Interviewer: The target is bacterial 7,8-dihydroneopterin aldolase: MEAKLKLENIEIYAYHGCLEHERKVGNRFRVDFECVYPALSAATSDNLQDALDYSQIYALITREMAQSSNLLENVTYRILNAVRNEFPLITNASVTVAKYNPPLGGQVFASSITMSF

The starting nanobody, numbered sequentially along its chain, is: DVQLVESGGGLVQPGGSLRLSCAASGRTFSDYTVGWFRQAPGKEREFVVAIYWNGRTYDAVSLEGRFTISRDNAKNTVYLQINSLRPEDTAVYYCASGSGARSFSRPREEGFDYWGQGTLVTVSS

Designer: All structures and binding changes here are computed predictions, not measurements.

Interviewer: Is predicted binding worse or better with Y58W+S103W?

Designer: Far worse. In the starting binder, Tyr58 in CDR2 rests against target Pro88, and Ser103 in CDR3 grazes target Leu89. With both tryptophans, no reliable binding arrangement emerges. The added bulk may not fit, though neither swap is tested alone.

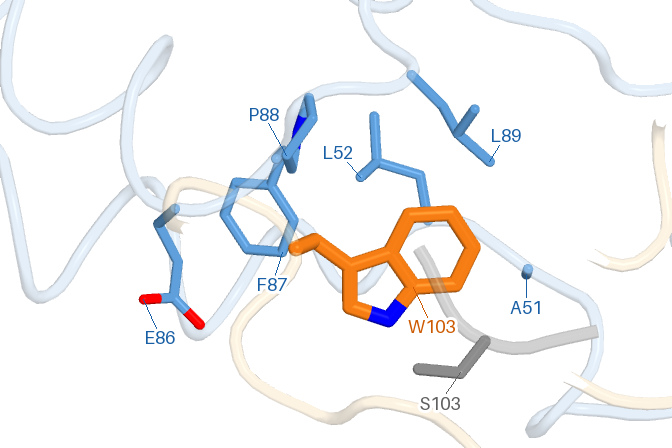
S103W overlaid on the earlier pose near target Pro88 and Leu89, with the old side chain gray, the new one orange and target residues blue. Only one of the repeated predictions is pictured each time, with dashes for its possible hydrogen bonds; the text counts only contacts that most of the models share.

Interviewer: Would A101T+R102Y+R108K be expected to lose grip on the target?

Designer: Yes, its modelled grip loosens sharply, leaving its position uncertain. In the original CDR3, Ala101 brushes target Gln49 and Asp50, Arg102 lies against Asp50, and Arg108 forms a salt bridge with target Glu86. Removing one positive charge and shortening another side chain may suit these acidic residues poorly.

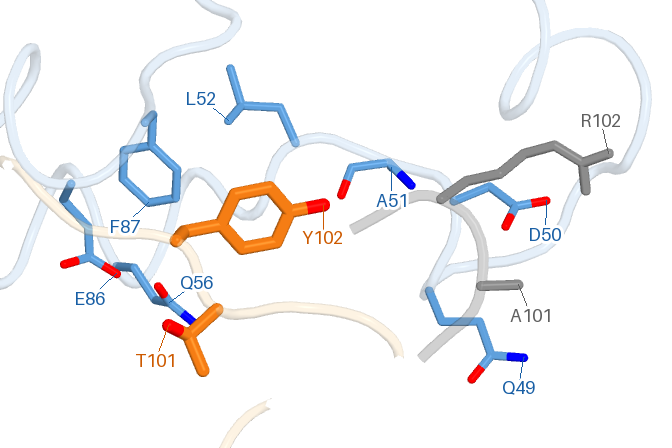
R102Y and A101T overlaid on the earlier pose near target Gln49 and Asp50.

Interviewer: What is the expected effect of N54L+Y58M+F104L?

Designer: It should greatly diminish binding. Binder Asn54 only skims target Pro38 and Leu89, but Phe104 nestles among target Tyr37, Pro38, Ala51, Leu52 and Leu89. Leucine may fill that hydrophobic patch less well, while methionine removes the ring against Pro88. The variant has no dependable pose to check this against.

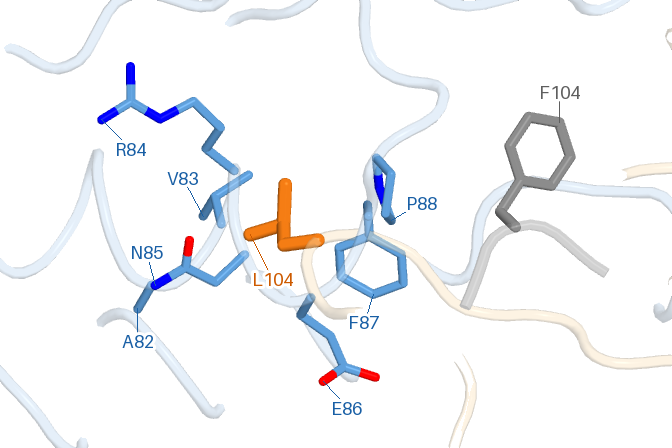
F104L overlaid on the earlier pose, with target Glu86, Phe87 and Pro88.

Interviewer: In a word or two, what is the predicted consequence of Y52F+N54G+R102G?

Designer: Steep decline. Binder Tyr52, which leans on target Leu89, loses only its hydroxyl, but positions 54 and 102 lose their whole side chains, including the one against target Asp50. Glycines could make both loops floppier, which might explain why no convincing complex forms.

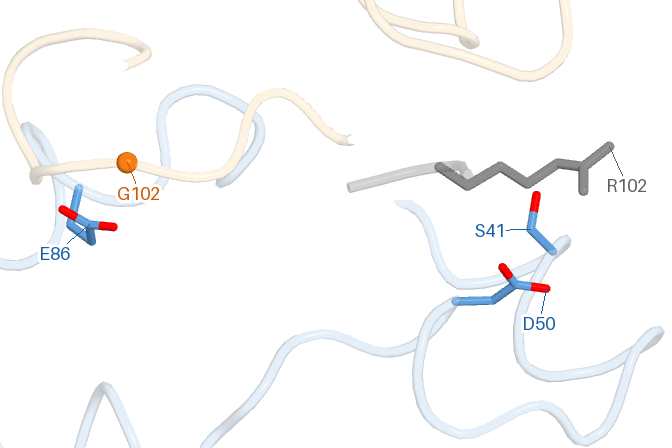
R102G overlaid on the earlier pose, with target Ser41, Asp50 and Glu86.

Interviewer: What's the modelled binding outcome of Y58R+F104L?

Designer: A large reduction, without a trustworthy pose. The binder again gives up the aromatic rings against target Pro88 and the patch around Tyr37. This resembles N54L+Y58M+F104L while keeping Asn54, so I suspect one or both rings matter.

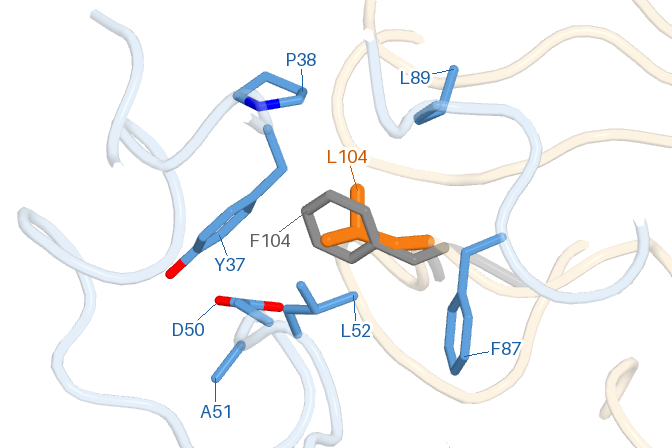
F104L among target Tyr37, Pro38, Ala51, Leu52 and Leu89.

Interviewer: Would you expect A101Y+S105Y+R106N to destabilise the complex?

Designer: Yes, it is likely severely destabilised, with no clear docking. Binder Arg106 ordinarily lies against target Glu86 and Pro88, holding Glu86 through a salt bridge and a backbone hydrogen bond. Asparagine cannot supply that charge. The tyrosines may also crowd the interface, replacing Ala101 and a Ser105 that lightly meets target Gln56, Glu86, Phe87 and Pro88.

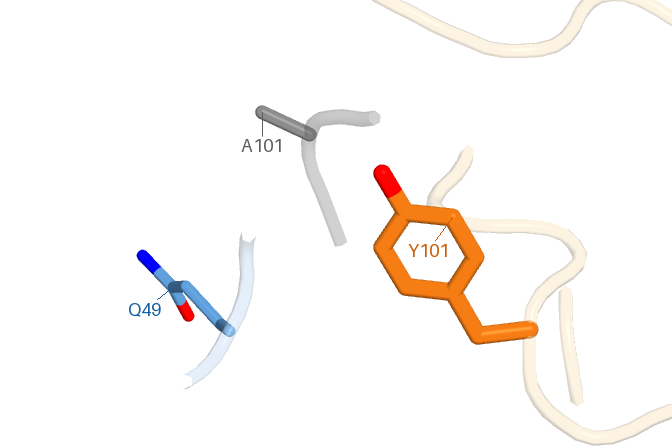
A101Y overlaid on the earlier pose beside target Gln49.

Interviewer: Is binding predicted to be worse or better with Y52H+R106T+R108F?

Designer: Much worse, and the binder cannot be placed with confidence. Both arginines that pair with target Glu86 are gone, and a more polar histidine replaces the tyrosine against target Leu89. Lost charge pairing is a plausible cause, but the swaps cannot be separated.

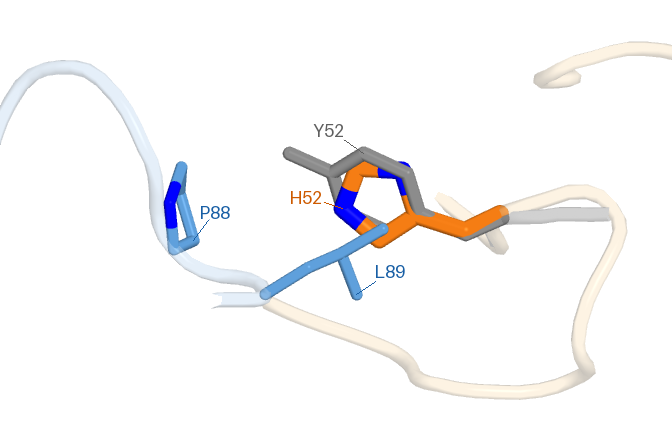
Y52H overlaid on the earlier pose near target Pro88 and Leu89.

Interviewer: Would N54I+F104R+R106H lose grip in the predictions?

Designer: Yes, its modelled grip loosens drastically, and no pose is credible. Alongside the change to the lightly engaged Asn54, it puts a charge where binder Phe104 meets hydrophobic residues. It also offers target Glu86 a mostly neutral histidine in place of arginine. Either mismatch could be costly.

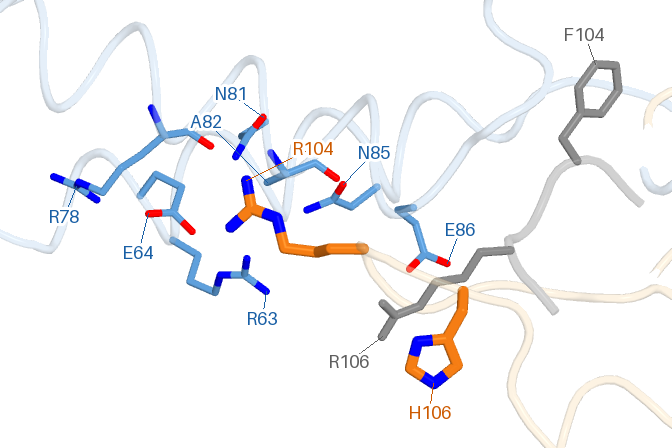
F104R and R106H overlaid on the earlier pose, with target Ala82, Asn85 and Glu86.

Interviewer: What effect do you expect from W53K+N54L+A101L?

Designer: It should diminish binding, though a pose survives. Binder Trp53 had covered target Pro38 and Leu89, whereas Lys53 forms a salt bridge with Asp50. Leu54 just reaches target Ser41, and Leu101 grazes Gln49. Elsewhere, binder Arg56 loses its hydrogen bond to the backbone of target Pro88, and Arg102 shifts from Asp50 to target Leu48, Gln49 and Asp53. The new bridge apparently cannot repay those losses.

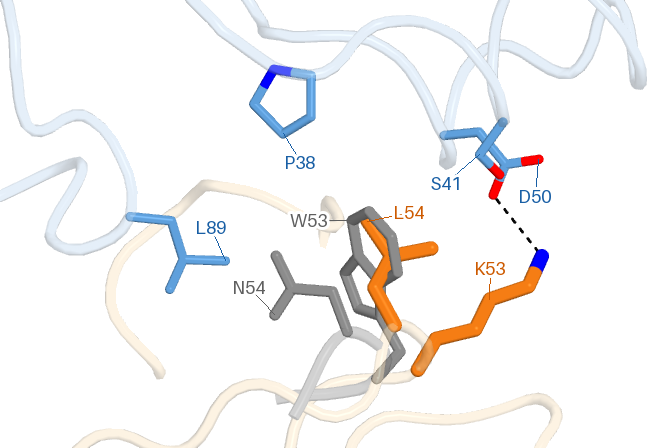
W53K and N54L with target Pro38, Ser41, Asp50 and Leu89.

Interviewer: Briefly, what is the predicted consequence of Y52G+Y58A?

Designer: Sharp decline, with no settled placement. These swaps strip away the CDR2 rings that lie on target Leu89 and Pro88. Glycine and alanine are probably too small to cover that nonpolar surface. The starting sequence remains the working design.

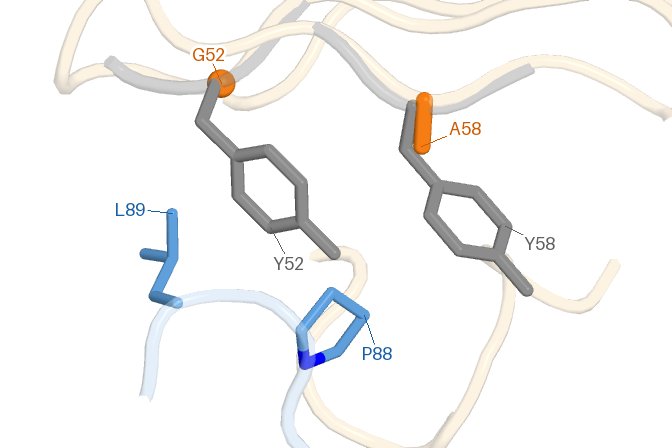
Y52G and Y58A overlaid on the earlier pose beside target Pro88 and Leu89.

Interviewer: What's the computed binding outcome of S105N?

Designer: An improvement. Binder Ser105 made only glancing contacts, while Asn105 hydrogen-bonds to target Gln56 and Glu86. Its longer amide side chain can both donate and accept hydrogen bonds, and seems to reach partners that serine could not. This swap stands alone, so it earns the credit and enters the working design.

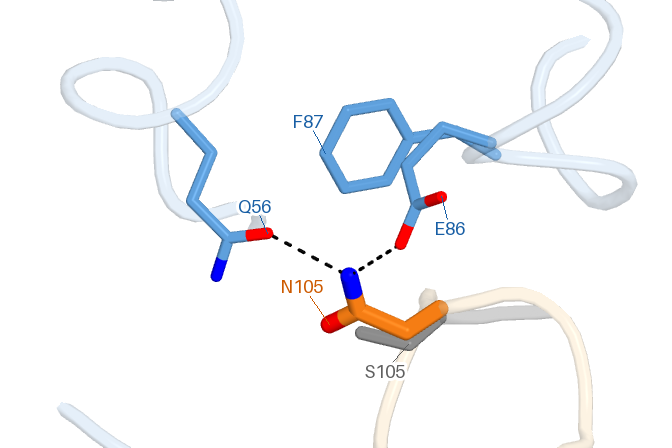
S105N with target Gln56, Glu86 and Phe87.

Interviewer: Would you expect Y58W+F104Y+R106K to destabilise that complex?

Designer: Yes, it is likely destabilised a great deal, with no reliable pose. In the working design, Tyr58 meets target Pro88, Phe104 fills the hydrophobic patch, and Arg106 lies along target Asn85, Glu86 and Pro88. Each replacement looks conservative, but tryptophan is bulkier, tyrosine adds a hydroxyl, and lysine lacks arginine's flat tip. I cannot tell which matters.

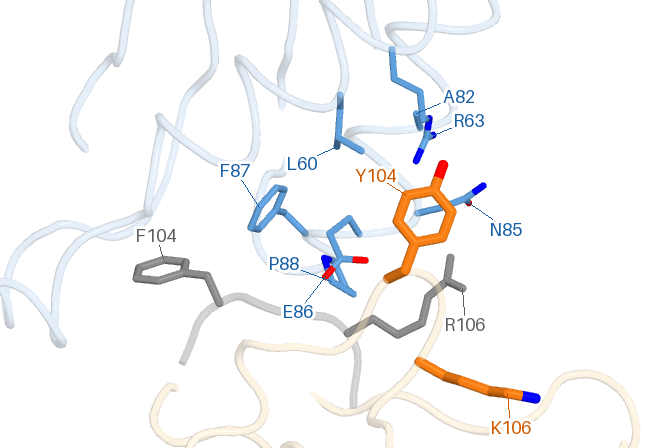
F104Y and R106K overlaid on the earlier pose, with target Asn85, Glu86, Phe87 and Pro88.

Interviewer: Is predicted binding worse or better with R56V+A101G+F104Y?

Designer: Better. Binder Tyr104 keeps the phenylalanine's contacts and adds a hydrogen bond to the backbone of target Pro38. Val56 lies on target Leu89 as Arg56 did, and Gly101 remains at the fringe of Gln49 and Asp50. Binder Arg102 also gains a backbone hydrogen bond to Asp50. The new bonds may explain the gain, though no swap is isolated, and all three join the working design. Tyr104 is evidently tolerated here, which points suspicion in the previous design toward Y58W or R106K.

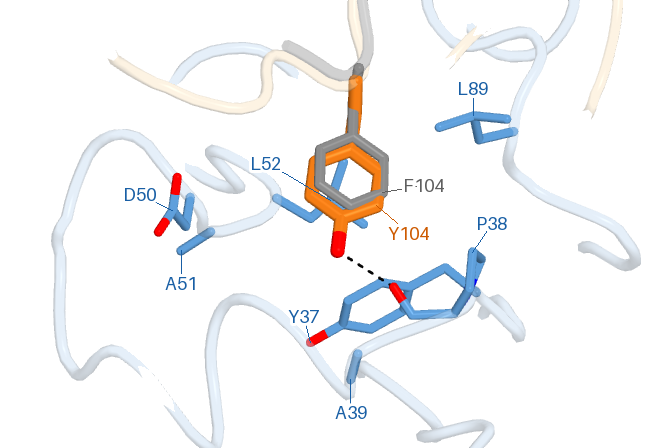
F104Y with target Tyr37, Pro38, Ala51, Leu52 and Leu89.

Interviewer: Would you expect G101D+R106N to lose grip?

Designer: Yes, its predicted grip loosens greatly, and its placement becomes unclear. Aspartate at binder position 101 brings a negative charge near target Asp50, while Asn106 gives up the salt bridge to Glu86. Repulsion and lost attraction could both contribute.

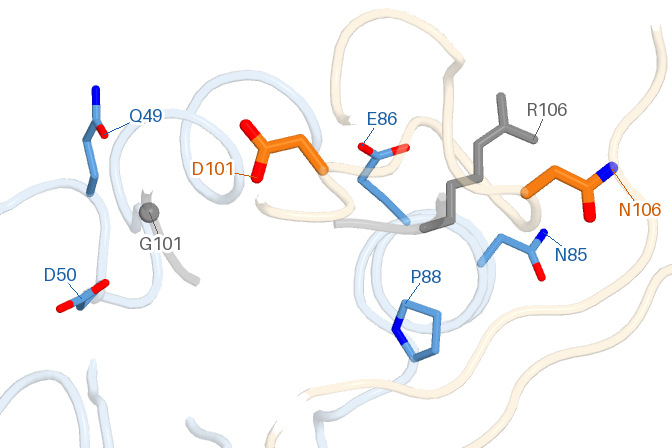
R106N and G101D overlaid on the earlier pose near target Gln49, Asp50 and Glu86.

Interviewer: What is the expected effect of N105D+R108F?

Designer: It should strongly diminish binding, and no pose is convincing. Binder Asn105 hydrogen-bonds to target Gln56 and Glu86 and rests on Phe87. Aspartate has a similar shape but loses the amide donor and may repel Glu86, just as Phe108 removes a salt bridge to that same residue.

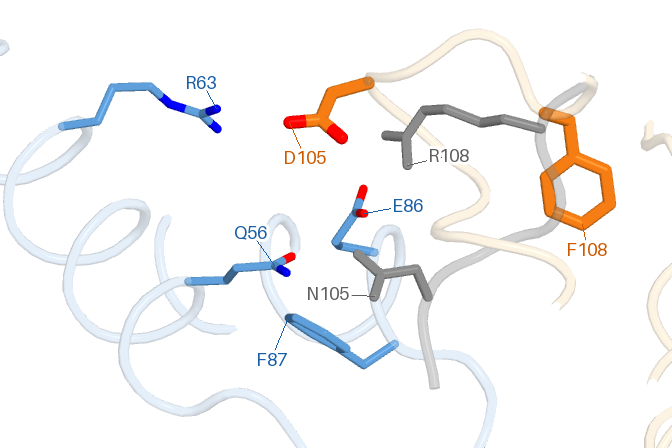
N105D and R108F overlaid on the earlier pose, with target Gln56, Glu86 and Phe87.

Interviewer: What is the predicted consequence of F29L+R102K?

Designer: Improvement. Binder position 29, in CDR1, makes no lasting target contact with either residue. Lys102 keeps the arginine's backbone hydrogen bonds to target Gln49 and Asp50 and still lies against Asp50. It gains contact with target Ser41 but loses the salt bridge that Arg102 makes with Asp50 in the working design. The contacts don't clearly explain the gain, and Leu29 could act indirectly. Both swaps are kept.

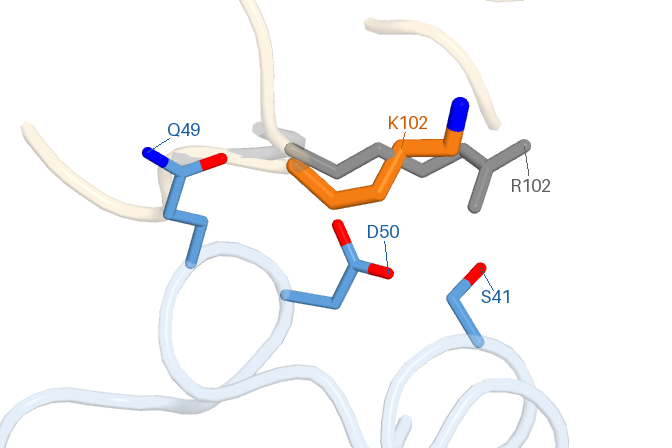
R102K with target Ser41, Gln49 and Asp50.

Interviewer: Which design is best overall?

Designer: The one carrying F29L+R56V+A101G+R102K+F104Y+S105N. It has a confidently modelled interface and is predicted to bind far better than the start.

Its sequence is: DVQLVESGGGLVQPGGSLRLSCAASGRTLSDYTVGWFRQAPGKEREFVVAIYWNGVTYDAVSLEGRFTISRDNAKNTVYLQINSLRPEDTAVYYCASGSGGKSYNRPREEGFDYWGQGTLVTVSS

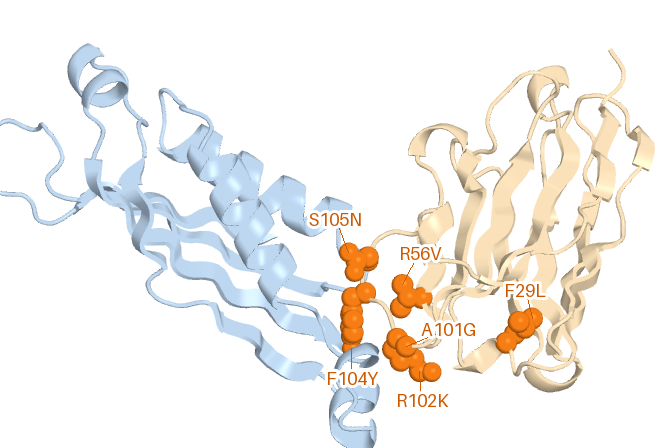
The whole final complex, with the target pale blue, the binder pale orange and side chains that differ from the start as orange spheres.

Interviewer: What does this target want from a binder?

Designer: The predictions favor nonpolar cover for its loop residues, with well-placed polar groups alongside. In CDR2, binder Tyr52, Trp53 and Val56 cover target Leu89, and Tyr58 covers Pro88. In CDR3, position 104 suits an aromatic ring against target Tyr37, Pro38, Ala51, Leu52 and Leu89, with tyrosine adding a bond to the backbone of Pro38.

Around target Glu86, they favor binder Arg106 and Arg108 for salt bridges, and the neutral Asn105, which also reaches target Gln56. Near target Gln49 and Asp50, they favor a small residue at binder position 101 and a long, positive one at 102, whose backbone makes hydrogen bonds there.

They argue against removing the aromatic rings, replacing Arg106 or Arg108, adding bulk at 101, 103 or 105, and placing acids near target Asp50 or Glu86. Those warnings all come from combined swaps, so the evidence for any one position is weaker than it is for Asn105.